# Mutating a nanobody against a Sulfurovum heat-shock protein

The target was a heat-shock protein from unclassified Sulfurovum, or possibly one domain of it: MLTFEEEIHKALEVLNLPPLITKADIKRQYHHEAKKHHPDIGGDALKMEEISRAYKLLMSYIDNFRYTFNHEEINRVFPELGHNDKFKL

The starting nanobody, numbered sequentially along its chain, was: EVQLVESGGGLVQPGGSLRLSCAASDYTDSILEMGWYRQAPGKGREFVAAILRDGETAYADSVKGRFTISRDNSKNTVYLQMNSLRAEDTAVYYCAAVVYRGGFEWYWGQGTQVTVSS

Structure prediction before any mutation:
Amino acid sequence: MLTFEEEIHKALEVLNLPPLITKADIKRQYHHEAKKHHPDIGGDALKMEEISRAYKLLMSYIDNFRYTFNHEEINRVFPELGHNDKFKL
Amino acid sequence: EVQLVESGGGLVQPGGSLRLSCAASDYTDSILEMGWYRQAPGKGREFVAAILRDGETAYADSVKGRFTISRDNSKNTVYLQMNSLRAEDTAVYYCAAVVYRGGFEWYWGQGTQVTVSS
Repeated sequence: MLTFEEEIHKALEVLNLPPLITKADIKRQYHHEAKKHHPDIGGDALKMEEISRAYKLLMSYIDNFRYTFNHEEINRVFPELGHNDKFKL
Repeated sequence: EVQLVESGGGLVQPGGSLRLSCAASDYTDSILEMGWYRQAPGKGREFVAAILRDGETAYADSVKGRFTISRDNSKNTVYLQMNSLRAEDTAVYYCAAVVYRGGFEWYWGQGTQVTVSS
């Protein structure tokens, strides 16, 4: 029985996703993997279900993430802005 | 098509340091991410550290504070500075590069052995 952390890491592995990714990266990769395993071209239906489950889990994680909007988080997304603390835009 | 060459592995005593290098060549697309993975005998390959093209980094919890990933600003060369090495760090270390071509494509080096032994 996998922990939730193990399930998330497995979901990334199922989708061939690297660890430093955005929501857009996950969506693009899901569509890419889904096309490869589509039943209409002889794909594995069990593999397609696994891919869909992984995608839903990762989306649930992202959709429920709580941001703090602190300096560190902002700096990670906007490094130019984060390097100058007195600069607000 | 991306070629990755690792170097810097070897035998070191517990508490010692090593610096691994990985040079990427023969690529025509931008590499989005480079990183290090390791595989101990009888175990699966595990994530160690990664660095994005823009410099953002991530580390496995087991190496935080001891390992530092960095890159040469002018090259697709990444380094892994490994300090305070422990026996459990013994593994073959693999460099990885990730390219996007309609999907993520992974490229792997041949691996370099790191052995931590008293």

Every structure and outcome here was computed, with effects judged by comparing predicted interfaces, and nothing was measured.

Mutant 1. Given A to W at position 58, the nanobody was predicted to bind worse. Its A58, in CDR2, had rested against target L20, whereas the mutant could not be placed reliably on the target. The large indole ring probably needed more room than this spot offered.

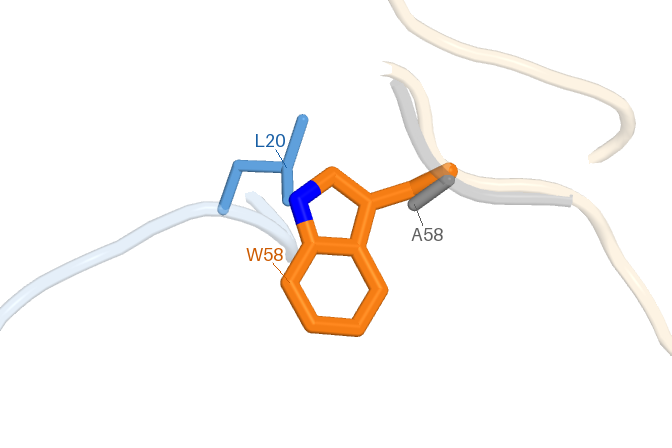
A to W at position 58 beside target L20, overlaid on the earlier design's pose, with the old side chain gray, the new one orange and the target's residues blue. Each close-up shows one of several predicted models, with close polar atoms joined by dashes; the text goes by what most predictions agree on, which may be fewer bonds.

Mutant 2. With Y to F at position 100, modelled binding was comparable to the starting design's. Either ring at this CDR3 position lay against target R28, suggesting that the hydroxyl added little. Binder E56 lost its packing and salt bridge with target R76 at no evident cost. The mutation was not kept.

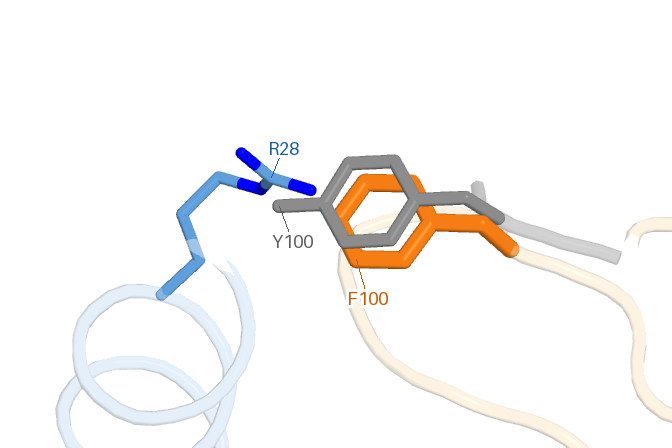
Y to F at position 100, with target R28.

Mutant 3. For Y to W at position 100, the prediction was stronger binding. Tryptophan kept the contact with target R28 and also reached Q29, perhaps because its broader ring covered more of that helix. Hydrogen bonds appeared from binder E33 to the target's L20 backbone, and from the binder's W106 and F104 backbone to target N16. This became the best design so far.

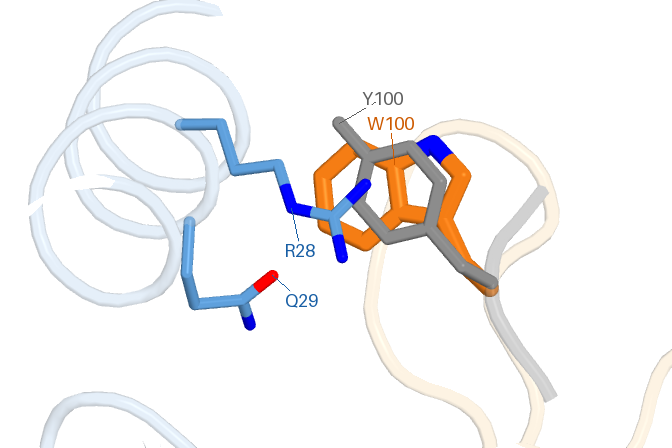
Y to W at position 100, with target R28 and Q29.

Mutant 4. Given L to F at position 32, the nanobody was expected to bind better. The CDR1 leucine had only grazed target R28, but phenylalanine settled against P18, I21 and D25. An aromatic ring suits nonpolar proline and isoleucine surfaces, which plausibly outweighed the loss of a hydrogen bond between binder W106 and target N16. F32 was carried forward with W100.

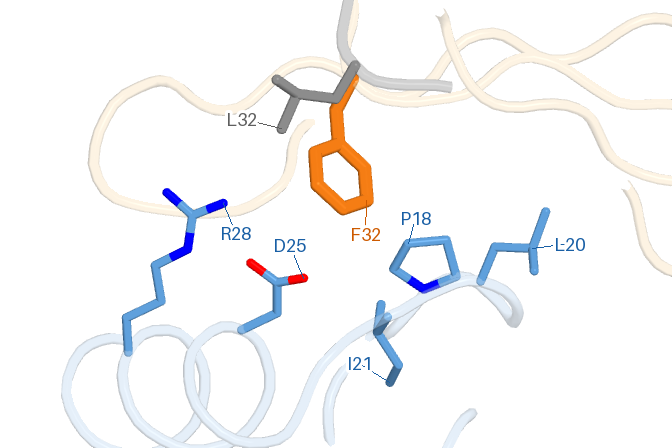
L to F at position 32, with target P18, I21, D25 and R28.

Mutant 5. With V to L at position 98, modelled binding fell far below that of the best design so far. The CDR3 valine had sat against target P18, and the mutant had no dependable bound arrangement. Leucine's extra length may have crowded a close fit.

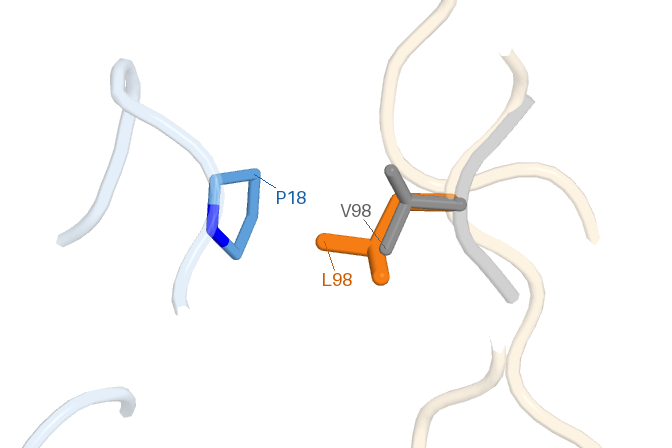
V to L at position 98 beside target P18, overlaid on the earlier design's pose.

Mutant 6. For T to F at position 57, the prediction was essentially unchanged binding. Both residues at this CDR2 position only brushed target L20, so the larger ring apparently found little to cover. Binder W106 regained its lost hydrogen bond to target N16, but T57 stayed.

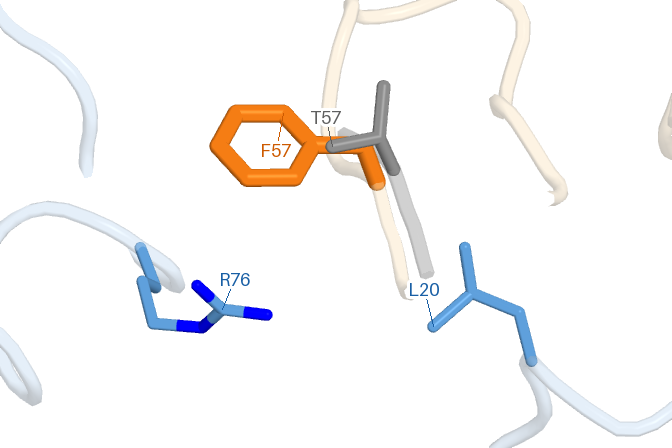
T to F at position 57, with target L20 and R76.

Mutant 7. Given G to D at position 103, the nanobody was predicted to bind far worse. The CDR3 glycine had skimmed target Q29 and H32. Aspartate hydrogen-bonded to target N16 and Q29 and leaned on H32, but brought its negative charge near the target's E33. Although binder W106 regained its bond to N16, the binder's own E33 lost contact with target P18, and binder F104 lost its D25 contact and backbone bond to Q29. Repulsion and a less flexible loop may have outweighed the new bonds.

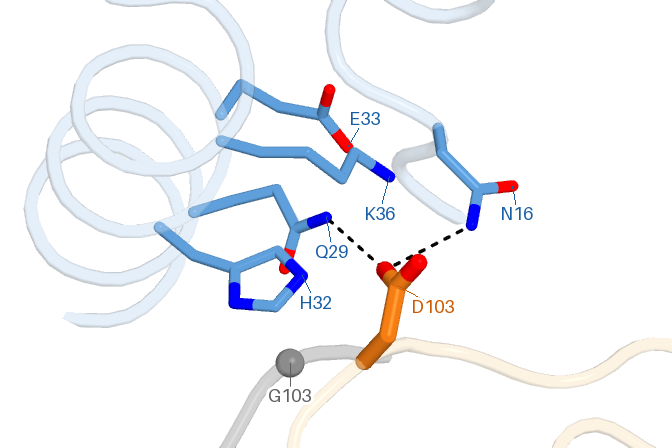
G to D at position 103, with target N16, Q29, H32 and E33.

Mutant 8. With E to Q at position 33, modelled binding improved on the best design so far. The CDR1 glutamate had touched target P18, P19 and L20 and hydrogen-bonded to the L20 backbone. Glutamine kept the P18 contact and bonded to the P19 backbone instead, while binder W106 recovered its bond to target N16. A neutral amide can donate a hydrogen bond and is easier to bury than a charge, which probably suited this largely nonpolar loop. Q33 was kept alongside F32 and W100.

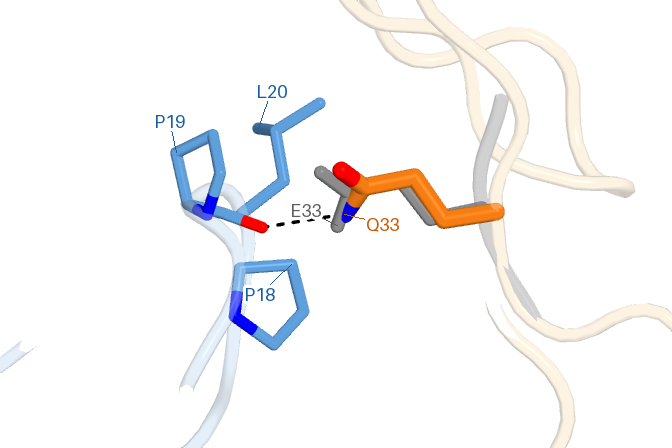
E to Q at position 33, with target P18, P19 and L20.

Mutant 9. For E to I at position 56, the prediction was no real change in binding. The CDR2 glutamate had lain against target L20 and R76. Isoleucine met R76 and P79, and the backbone of binder T57 gained a hydrogen bond to R76. The trade seemed even, and E56 stayed.

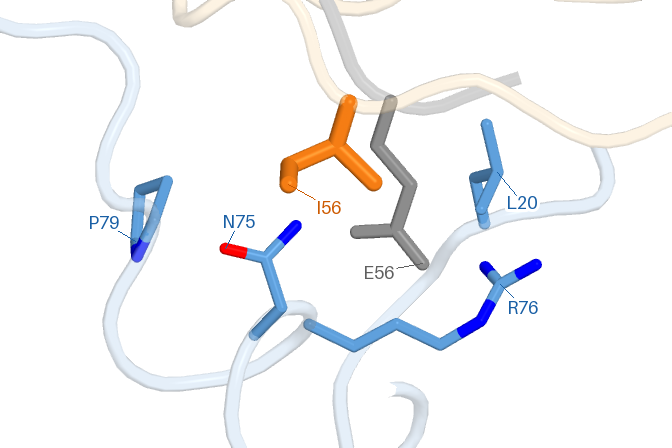
E to I at position 56, with target L20, R76 and P79.

Mutant 10. Given F to V at position 104, the nanobody was expected to bind about as well. The CDR3 phenylalanine had covered target L17, P18, D25 and Q29. Valine touched only Q29 but preserved the backbone hydrogen bonds to N16 and Q29. Binder W100 reached target D25, possibly compensating, and the backbone bond to target H32 passed from binder G102 to G103. F104 was retained.

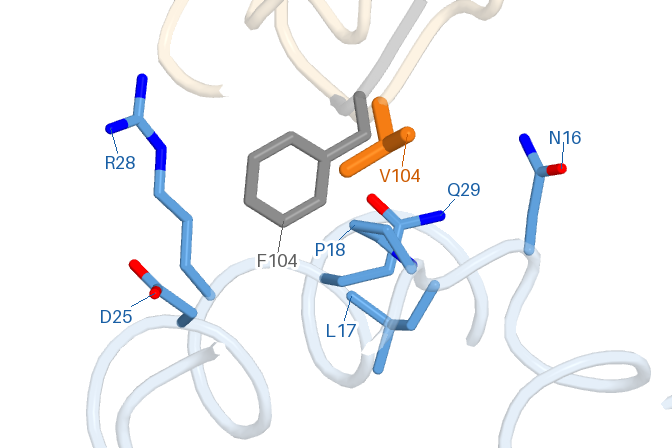
F to V at position 104, with target N16, L17, P18, D25 and Q29.

Mutant 11. With F to I at position 104, modelled binding was comparable to the best design so far. Isoleucine reproduced valine's contacts, including the shifts at binder W100 and G103. This suggested that the backbone bonds mattered more here than the ring. The mutation was set aside.

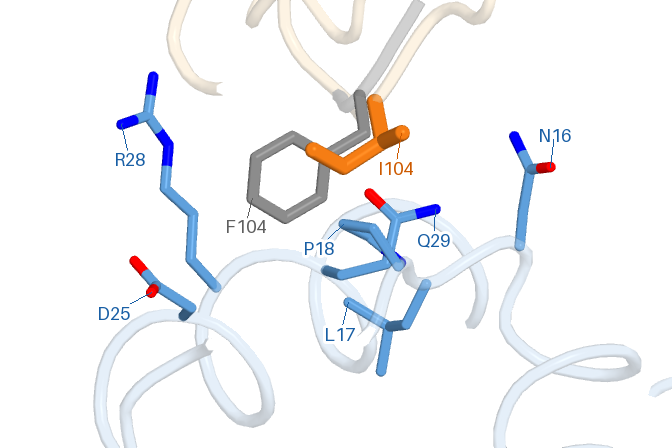
F to I at position 104, with target N16, L17, P18, D25 and Q29.

Mutant 12. For I to V at position 31, the prediction was similar binding. Neither residue at this CDR1 position made lasting contact with the target, so trimming a carbon presumably left the interface alone. I31 stayed.

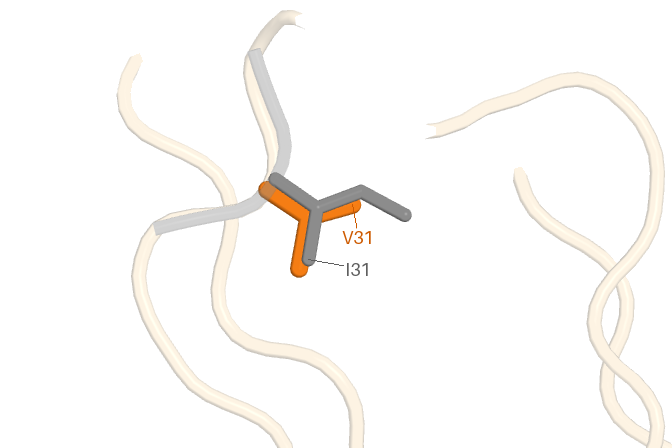
I to V at position 31, with no target residue near enough to draw.

Mutant 13. Given V to L at position 98, now with Q33 present, the nanobody was again predicted to bind far worse. Leucine touched target P18 as valine had, but binder F32 lost its own P18 contact and binder F104 lost its backbone bond to target N16. The longer side chain seemed to hold its neighbours away from the target.

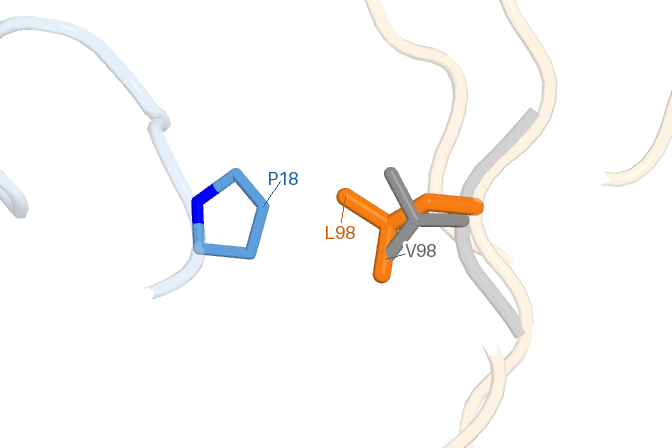
V to L at position 98, with target P18.

Mutant 14. With F to L at position 104, modelled binding stayed about level. Leucine kept the backbone bonds and the contacts with target L17 and Q29, but gave up P18 and D25. Binder W100 again reached D25, and G103 took over the H32 bond from G102. Binder F32 also slipped off P18, so that loss alone probably did not explain mutant 13. F104 remained.

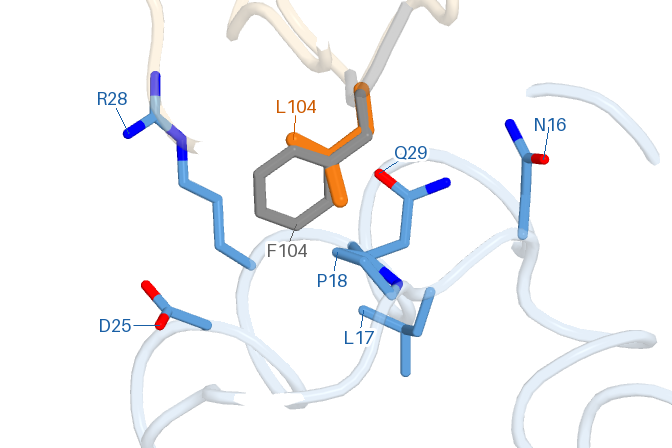
F to L at position 104, with target N16, L17, P18, D25 and Q29.

Mutant 15. For D to N at position 54, the prediction was little effect on binding. This CDR2 position had no consistent target partner before or after, which may be why removing its charge made no clear difference. D54 stayed.

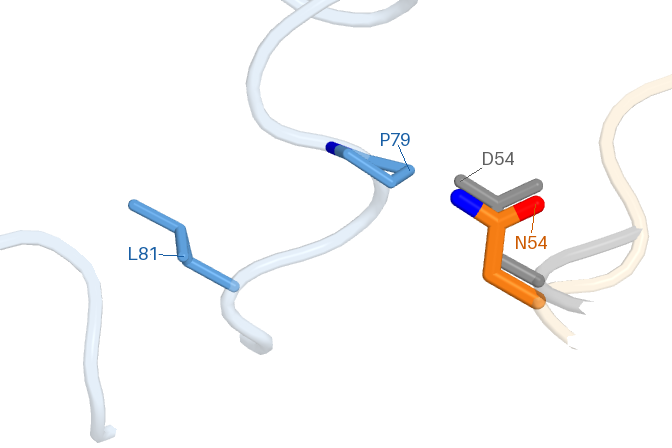
D to N at position 54, with target P79 and L81.

Mutant 16. Given I to V at position 51, the nanobody was expected to bind much as before. Both side chains at this CDR2 position made only glancing contact with target L20, so there was probably little packing to lose. I51 was kept.

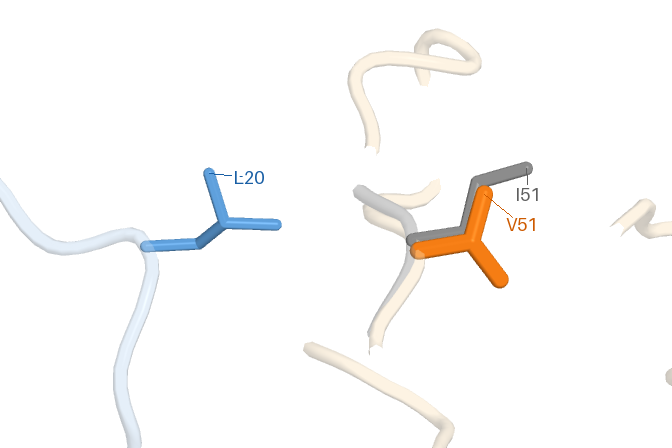
I to V at position 51, with target L20.

Mutant 17. With F to W at position 32, modelled binding was reduced relative to the best design so far. Phenylalanine had fitted against target P18, I21 and D25, while tryptophan met only P18, and binder Q33 lost its contact with that proline. The larger ring apparently could not sit in the same place.

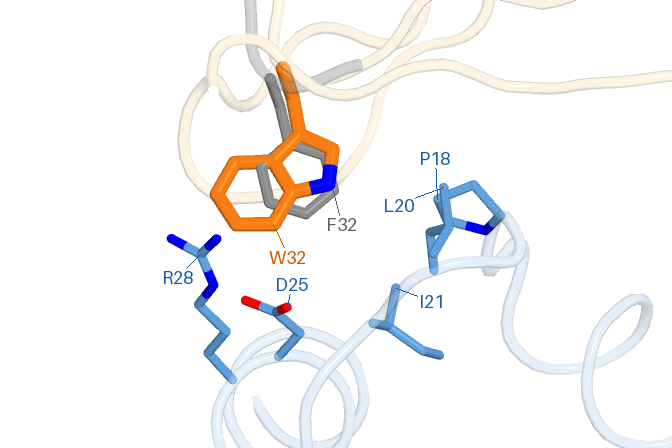
F to W at position 32, with target P18, I21 and D25.

The best design overall was mutant 8, combining L to F at position 32, E to Q at position 33 and Y to W at position 100. It was predicted to bind far better than the starting nanobody, with moderate confidence in the modelled interface.

Its sequence was: EVQLVESGGGLVQPGGSLRLSCAASDYTDSIFQMGWYRQAPGKGREFVAAILRDGETAYADSVKGRFTISRDNSKNTVYLQMNSLRAEDTAVYYCAAVVWRGGFEWYWGQGTQVTVSS

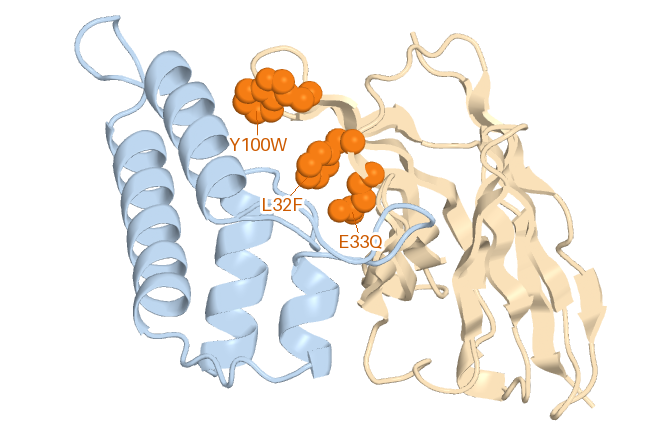
The final complex, with the target pale blue, the binder pale orange and the side chains that differ from the start as orange spheres.

The predictions favored a binder that fitted closely around the target's N16 to I21 loop, especially P18. Binder F32, Q33, V98, F104 and W106 all met that proline, while F47 covered target P19, and L52, E56 and A58 covered target L20. Binder W100 lay along the neighbouring helix at R28 and Q29, and the CDR3 backbone hydrogen-bonded to target N16, Q29 and H32.

The preferred binder side chains were a medium-sized aromatic at position 32, a neutral amide at 33 and a broad aromatic at 100. Position 104 tolerated every hydrophobic residue tried, with its backbone bonds intact, while the mutations at 31, 51, 54, 56 and 57 offered no clear gain. The predictions argued against tryptophan at 32 or 58 and, most strongly, against lengthening V98 to leucine or replacing G103 with aspartate near the target's E33.